Side-chain edits in a minibinder against a Lactobacillaceae amidase domain

The target was an N-acetylmuramoyl-L-alanine amidase domain-containing protein from Lactobacillaceae.

Target sequence: MEYRYGKPEGVVVHETANYNDSISGEINYAMNHYNSAFVHSYVDDSRIINVANTDLKCWGSGGGGNARFVQFEQVEVHSADSFASEVNNAAYYTAYLLNKYGLGVQTEQNGSGTIWSHHNVSQNLVDTDHTDPDGYWTTNANSFFGTGYNMATFTELVEYYYVQF

Starting binder, 79 residues: MEEIRKELKKFKKFFPELSDEFYEKALEMIEKYLDDLDDSDDNDKFKNKFMLKLYKFVKKYISGGRALNFVFPVHQILN

Predicted starting complex, target first:
């Protein structure tokens, strides 16, 4: 199950869309249903848990995305404190992966980039209608802080961690 | 406090629009938080209040999403 050029070209950020589920519950479900869909890793406010070898592709976002990217899920959290910690963990992990594979920091634009959302993959590679993590970030940033949070601002945080490797 | 000062030096590269005066004020806020934390009856609630207080301060100087990119790493350091 190799990537199209033998190694990943970037990272896809997802979120689980399960308000009432834990990281353990999400991992349990994925391991029991891996033939249908799975991602490489799961992130919440406390942990980054790798469940599949990132050197090999997963089935997280359709053929075009799966052939190219390491993929991880953000589990839904419910406080400002947890949201801050989770976004930190997601950005750190993205930076870690980009450094691991010798990739730069570039948010997706016009089908090119190293940091993609599931929404970006749906729009540019697979022609599906997924929109995550856009709504999850926007709803929580607005609810907790009265502001927005999107792929551009997420990429800034990724870069903050990336230059420290 | 020494660890926090070291981490805030890293922020100067990412937030060149923020003055030295801003950073001194931010350090004062963090120092008071750490002093008051030992007296807190509910550390989780107190920590959440500080993060929101810091955000309100930072957003006076930079836009909302970018302000969160200052607040979130500080929050992580203080955990």
């Amino acid at each position: 199950m190799e990537y199209r050029y033998g190694k990943p070209e970037g990272v896809v950020v997802h979120e689980t869309a399960n308000y009432n589920d834990s990281i353990s519950g999400e991992i349990n479900y994925a391991m029991n249903h891996y033939n249908s869909a799975f991602v490489h890793s799961y992130v919440d406010d406390s942990r980054i848990i790798n469940v599949a070898n990132t050197d090999l592709k997963c089935w997280g976002s359709g053929g075009g995305g799966n052939a190219r990217f390491v993929q991880f899920e953000q589990v839904e959290v419910h406080s400002a404190d947890s949201f801050a910690s989770e976004v930190n963990n997601a950005a750190y992990y993205t930076a870690y992966l980009l450094n691991k594979y010798g990739l730069g920091v570039q948010t997706e634009q016009n089908g090119s980039g190293t940091i993609w959302s599931h929404h970006n993959v749906s729009q540019n590679l697979v022609d599906t209608d997924h929109t995550d993590p856009d709504g999850y970030w926007t709803t929580n940033a607005n609810s907790f802080f009265g502001t927005g949070y999107n792929m551009a601002t997420f990429t800034e945080l990724v870069e903050y961690y990336y230059v420290q490797f | 406090m020494e660890e926090i000062r070291k981490e805030l030096k890293k922020f100067k590269k990412f937030f060149p629009e923020l003055s030295d005066e801003f950073y001194e004020k931010a350090l004062e806020m963090i120092e008071k938080y750490l002093d008051d934390l030992d007296d807190s009856d509910d550390n989780d609630k107190f920590k959440n209040k500080f993060m929101l207080k810091l955000y309100k301060f930072v957003k006076k100087y930079i836009s909302g999403g970018r302000a969160l990119n200052f607040v979130f790493p500080v929050h992580q350091i203080l955990n």

All complexes were modeled, so the structures and binding outcomes are predictions rather than measurements.

Step 1. With binder edits Lys47 to Arg, Phe72 to Asn and Gln76 to Ser, the predicted hold on the target loosened greatly. In helix 4, Phe72 had rested against the target's Phe83, Ala84, Val87 and Phe145; of these, the small, polar Asn reached only Ala84, probably leaving a hydrophobic patch poorly covered. Ser76 drew back from target Asn88, while position 47 stayed peripheral.

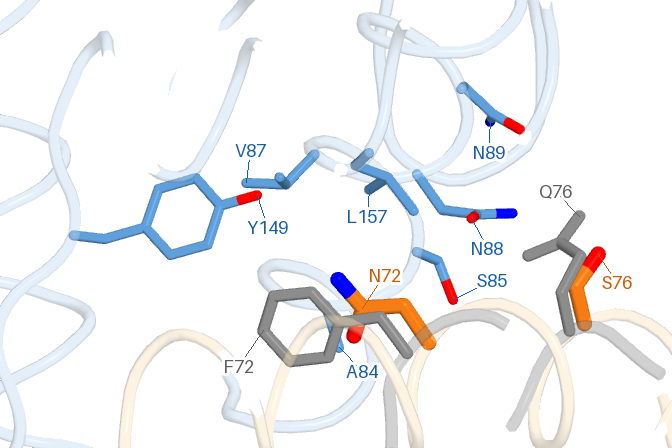
Phe72 to Asn and Gln76 to Ser near target Ala84, Val87 and Asn88, with old side chains gray, new ones orange and target residues blue. The close-ups each come from a single predicted structure, whose polar contacts are dashed; some don't hold up in repeat predictions, and the text doesn't count them.

Step 2. Phe14 to Val with Arg66 to Asn was a predicted loss for binding. In helix 1, Phe14 had spanned the target's Glu159, Tyr160 and Val163, whereas Val reached only Tyr160. The neutral Asn66 gave up helix 4's salt bridge to target Glu156. Either shortening could have been responsible.

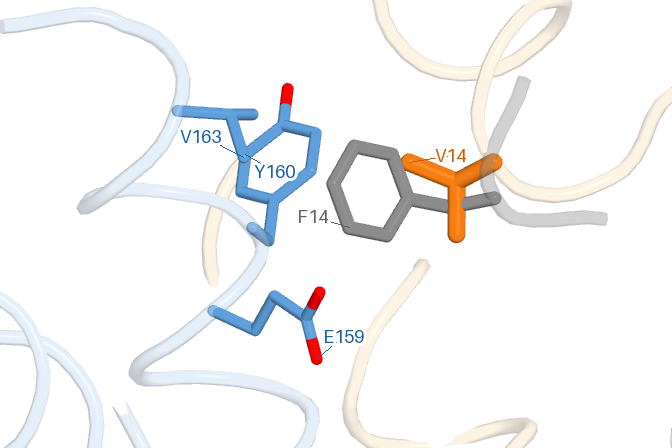
Phe14 to Val beside target Glu159, Tyr160 and Val163.

Step 3. Next to the running best, the variant with Tyr55 to Phe and His75 to Trp was predicted to bind better. In helix 3, Phe55 gave up a hydrogen bond to the backbone of target Phe145 but lay against both Phe145 and Thr147. Trp75 still touched target Asp81, without histidine's hydrogen bond. Nonpolar contact may have outweighed the lost bonds. Both edits were carried forward.

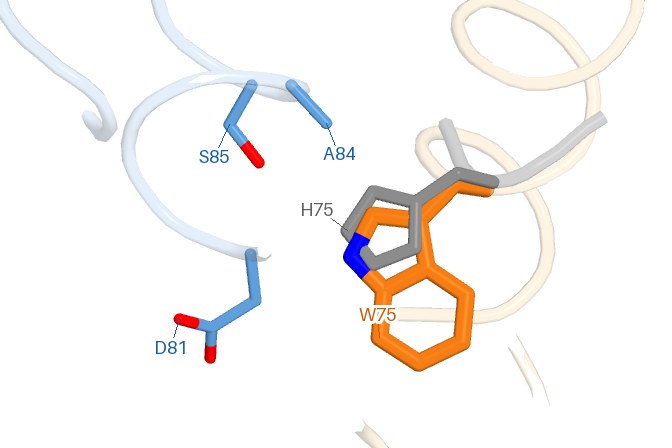
His75 to Trp beside target Asp81, Ala84 and Ser85.

Step 4. With Arg66 to Lys and Leu68 to Ala, the modeled hold weakened sharply. Lys preserved the salt bridge to target Glu156. Leu68 had covered the target's Phe145, Thr147 and Tyr149, but Ala met only Tyr149, making lost hydrophobic packing a plausible cause.

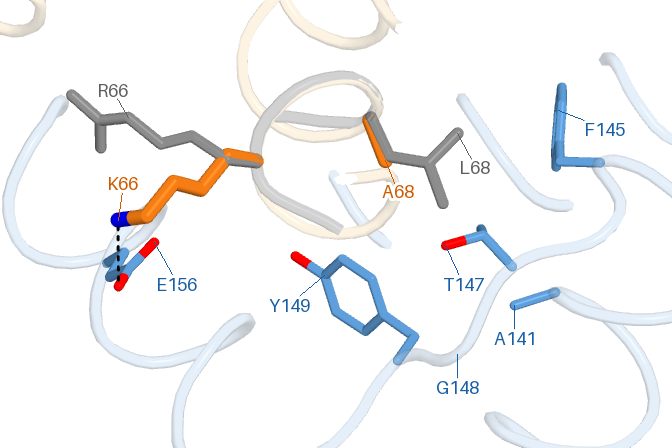
Leu68 to Ala and Arg66 to Lys near target Phe145, Tyr149 and Glu156.

Step 5. Gly65 to Ser with Asn69 to Thr was roughly binding-neutral in the prediction and was not kept. Ser65 added hydrogen bonds to the target's Thr147 and Thr153. Thr69 traded asparagine's bonds to target Tyr149 and the Thr153 backbone for one to Glu156. The polar gains and losses may have balanced.

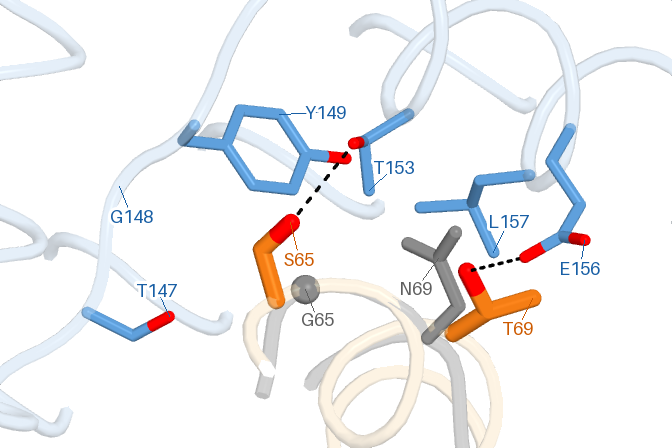
Asn69 to Thr and Gly65 to Ser near target Thr147, Tyr149, Thr153 and Glu156.

Step 6. Compared with the running best, the variant with Phe55 to Val and Phe72 to Trp was predicted to bind worse. The shorter Val55 no longer reached target Thr147. Trp72 retained most of phenylalanine's neighbors but lost target Asn88, so its larger ring brought no new packing partner.

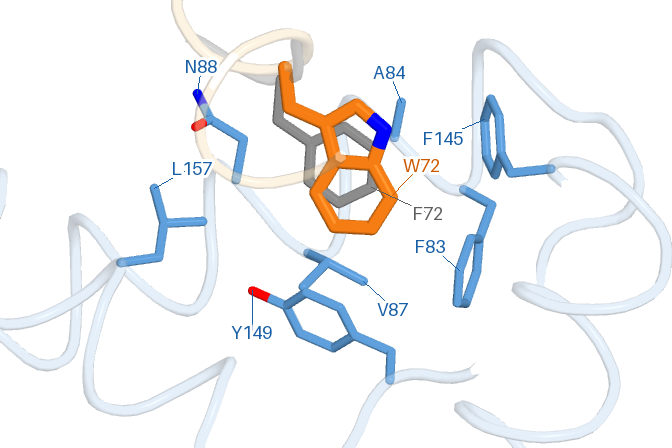
Phe72 to Trp among target Phe83, Ala84, Val87 and Phe145.

Step 7. With Phe14 to Tyr, Met51 to Ile and Arg66 to Thr, the predicted hold became much looser. Tyr14 bonded to the backbone of target Glu156 but stopped packing against Glu156 and Glu159. In helix 3, Ile51 kept methionine's partners. Thr66 replaced the salt bridge to target Glu156 with a hydrogen bond, perhaps a poor substitute for charge pairing.

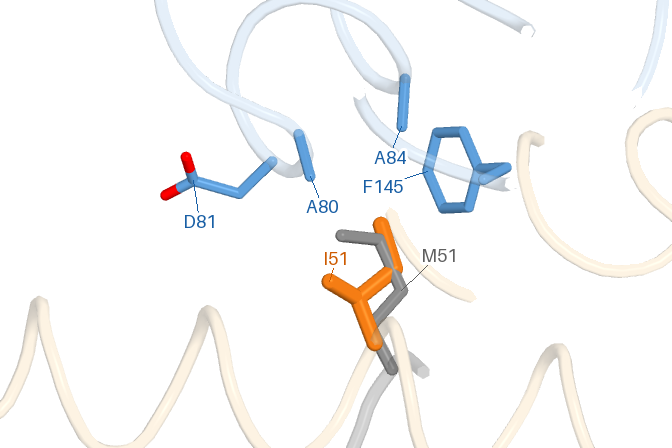
Met51 to Ile beside target Ala80, Asp81 and Phe145.

Step 8. Gly64 to Leu with Leu68 to Tyr was a large computed loss for binding. Leu64 settled against target Thr147, and Tyr68 added contact with target Thr153 and a bond to the Thr147 backbone. These gains did not explain the result, although binder Asn69 lost its bond to target Tyr149 and binder Lys10 lost packing.

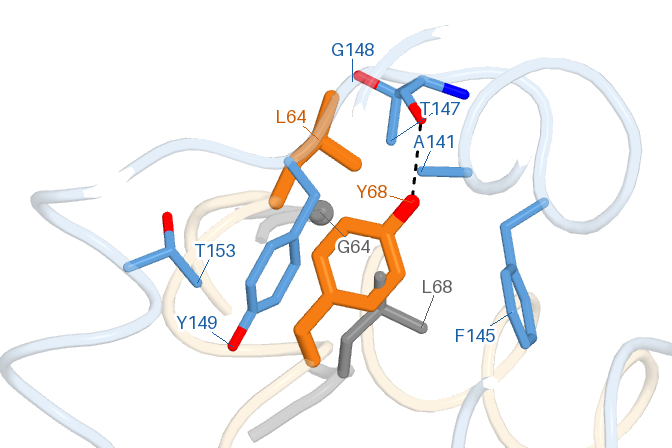
Leu68 to Tyr and Gly64 to Leu near target Phe145, Thr147 and Tyr149.

Step 9. Next to the running best, the variant with Phe55 to Leu, Gly65 to Glu and Phe72 to Tyr was predicted to bind far worse. Leu55 lost target Thr147, while Glu65 bonded to target Thr147 and Thr153. Tyr72 left the target's Phe83 and Phe145 and met Leu157, possibly because its hydroxyl suited the nonpolar patch poorly.

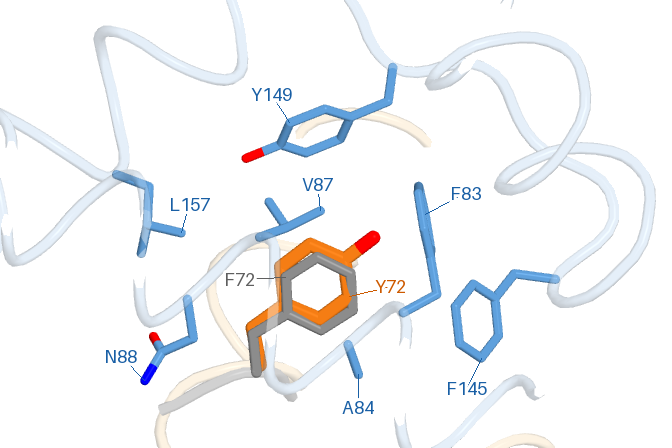
Phe72 to Tyr among target Phe83, Val87, Phe145 and Leu157.

Step 10. With Lys10 to Gln, Arg66 to Lys and Asn69 to Leu, the modeled hold slackened markedly. Gln10 lost a hydrogen bond to target Gln164, and Lys66 again paired with target Glu156. Leu69 could not replace asparagine's side-chain hydrogen bonds. Since Thr had been tolerated, position 69 may have needed a polar group.

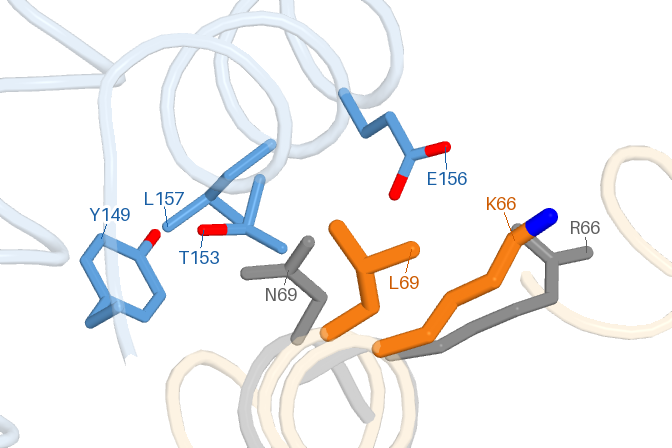
Asn69 to Leu and Arg66 to Lys near target Tyr149, Glu156 and Leu157.

Step 11. Asn48 to Phe, Phe55 to Arg and Asn79 to Leu together were a large predicted loss. In helix 3, Phe48 touched target Ala80 instead of Asp81, while the terminal Leu79 only grazed target Ser85. Arg55 bonded to the backbone of target Phe145 but, like Val and Leu, missed Thr147, suggesting that the ring's reach mattered.

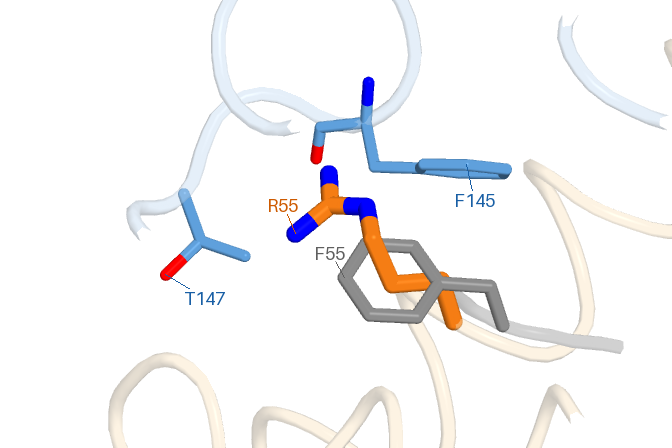
Phe55 to Arg beside target Phe145 and Thr147.

Step 12. Against the running best, the variant with Leu68 to Met and Phe72 to Trp was expected to bind much worse. Met68 kept leucine's partners and added target Ala141, but Trp72 lost the target's Asn88 and Phe145. The bulkier ring may have fitted less closely than Phe.

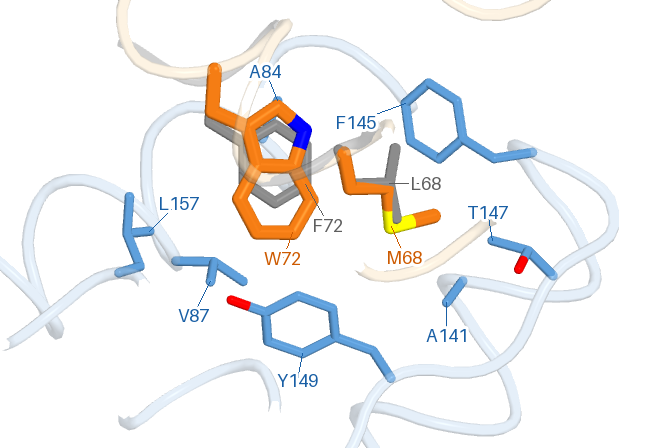
Phe72 to Trp and Leu68 to Met near target Val87, Ala141, Phe145 and Tyr149.

Step 13. With Gly64 to Asp, Arg66 to Pro and Leu68 to Met, the predicted hold loosened greatly. Asp64 bonded to target Thr147, and Met68 matched leucine's contacts. Pro66 removed the salt bridge to target Glu156 and, lacking a backbone amide hydrogen, may also have disturbed helix 4.

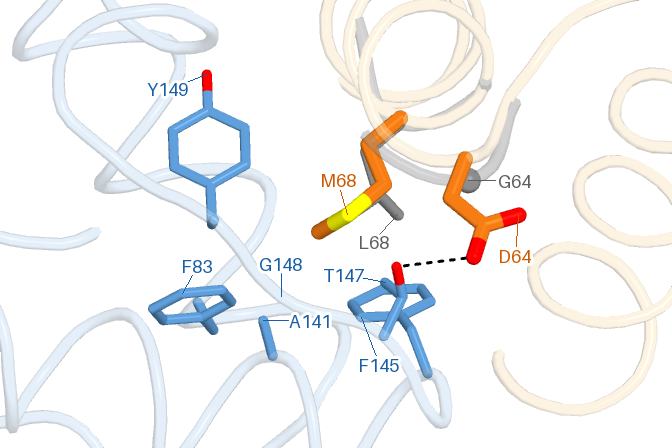
Leu68 to Met and Gly64 to Asp near target Phe145, Thr147 and Tyr149.

Step 14. Phe14 to Gln, Lys59 to Arg and Leu68 to Tyr amounted to a large modeled loss. Gln14 retained only target Tyr160, while Arg59 reached target Thr147. Tyr68 repeated its extra contacts, and binder Asn69 again lost its bond to target Tyr149, hinting that the ring unsettled its neighbor.

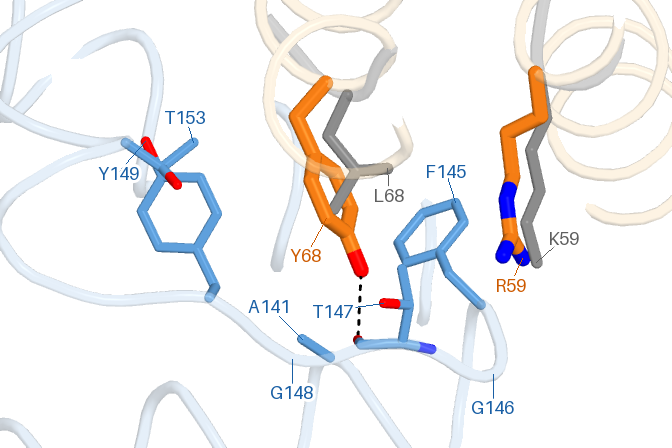
Leu68 to Tyr and Lys59 to Arg near target Phe145, Thr147 and Tyr149.

Step 15. Next to the running best, the variant with Lys59 to Tyr and Asn69 to Ile was predicted to bind far worse. Tyr59 merely brushed target Thr147. Ile69 lay against the target's Thr153, Glu156 and Leu157 without hydrogen bonding, which strengthened the case for a polar residue there.

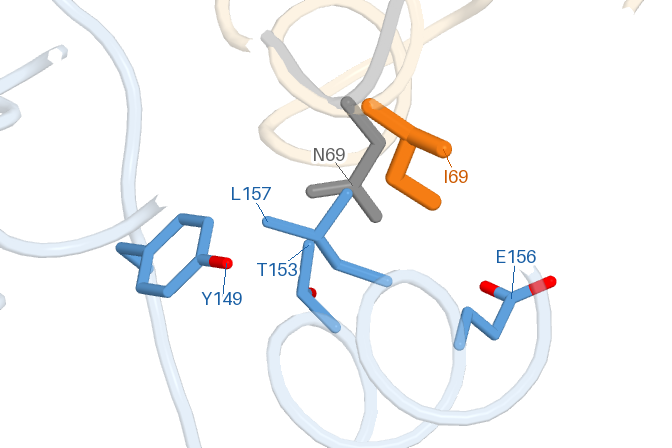
Asn69 to Ile among target Tyr149, Thr153, Glu156 and Leu157.

Step 16. With Glu7 to Arg and Asn48 to His, the computed hold weakened sharply. In helix 1, Arg7 lost glutamate's hydrogen bond to target Tyr160, while His48 gained one to target Asp81. Binder Lys10 and Phe72 each lost some packing, but these modest changes did not readily explain so large a drop.

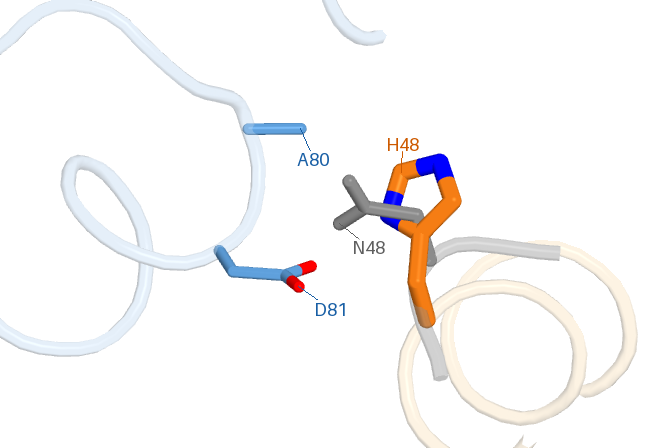
Asn48 to His beside target Ala80 and Asp81.

Step 17. Asp44 to Glu, Met51 to Leu and Pro73 to Leu together were a large predicted gain for binding. The longer Glu44 formed a new hydrogen bond to target Ser79, despite approaching the like-charged Asp81. Leu51 kept the target's Ala80, Asp81 and Phe145, and Leu73 kept Leu157, Tyr160 and Tyr161. Binder Asn48 and Phe72 gained bonds to target Asp81 and Asn88, while Glu7 and Lys10 lost theirs. Removing proline may have steadied helix 4, but no edit was tested alone. All three were kept.

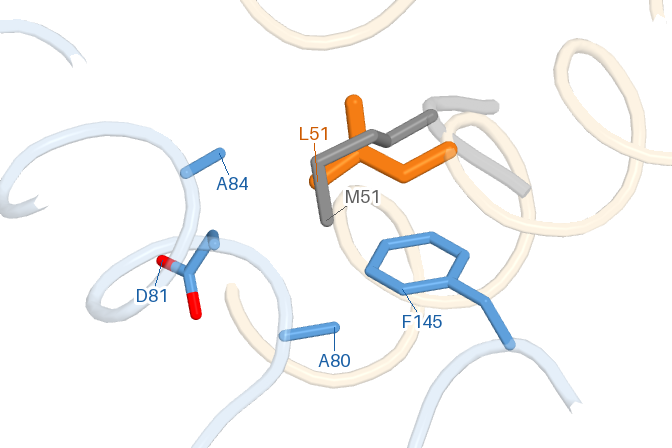
Met51 to Leu beside target Ala80, Asp81 and Phe145.

The best design combined the edits of steps 3 and 17 and was predicted to bind far better than the start. In its confidently modeled interface, Trp75 also hydrogen-bonded to the target's Ser85 and Asp81 backbone.

Final sequence: MEEIRKELKKFKKFFPELSDEFYEKALEMIEKYLDDLDDSDDNEKFKNKFLLKLFKFVKKYISGGRALNFVFLVWQILN

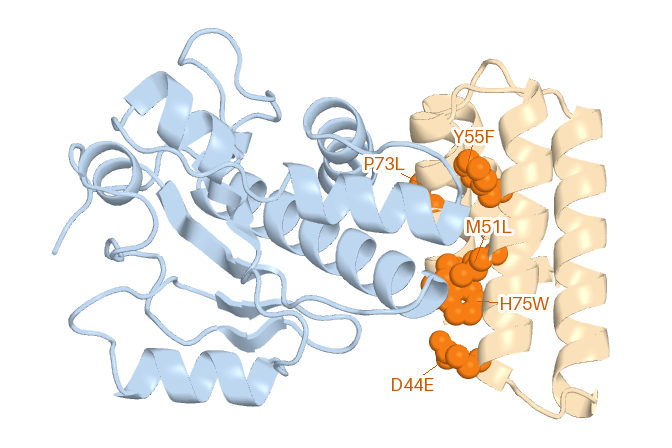
The final complex, with the target pale blue, the binder pale orange and side chains that differ from the start as orange spheres.

Because edits came in groups, preferences at single positions remained inferences. The predictions favored close-fitting hydrophobic side chains around target Phe145 and Tyr149: Leu at binder positions 51, 52 and 68, Phe at 55, and Phe at 72, which extended to target Phe83, Ala84 and Val87. Binder Phe11, Phe14 and Leu73 covered the surface around target Tyr160, and Trp75 lay over target Asp81 and Ala84. The favored polar residues were binder Arg66 opposite target Glu156, a small hydrogen-bonding residue such as Asn at 69, and Glu44 and Asn48 near target Ser79 and Asp81.

The predictions disfavored variants that replaced binder Phe14, Phe55, Leu68 or Phe72, even with similar or larger residues, as well as those with a nonpolar residue at 69 or a substitute for Arg66, including Lys. Leu was favored over Pro within helix 4, while added contacts from binder positions 59, 64 and 65 never accompanied a predicted gain.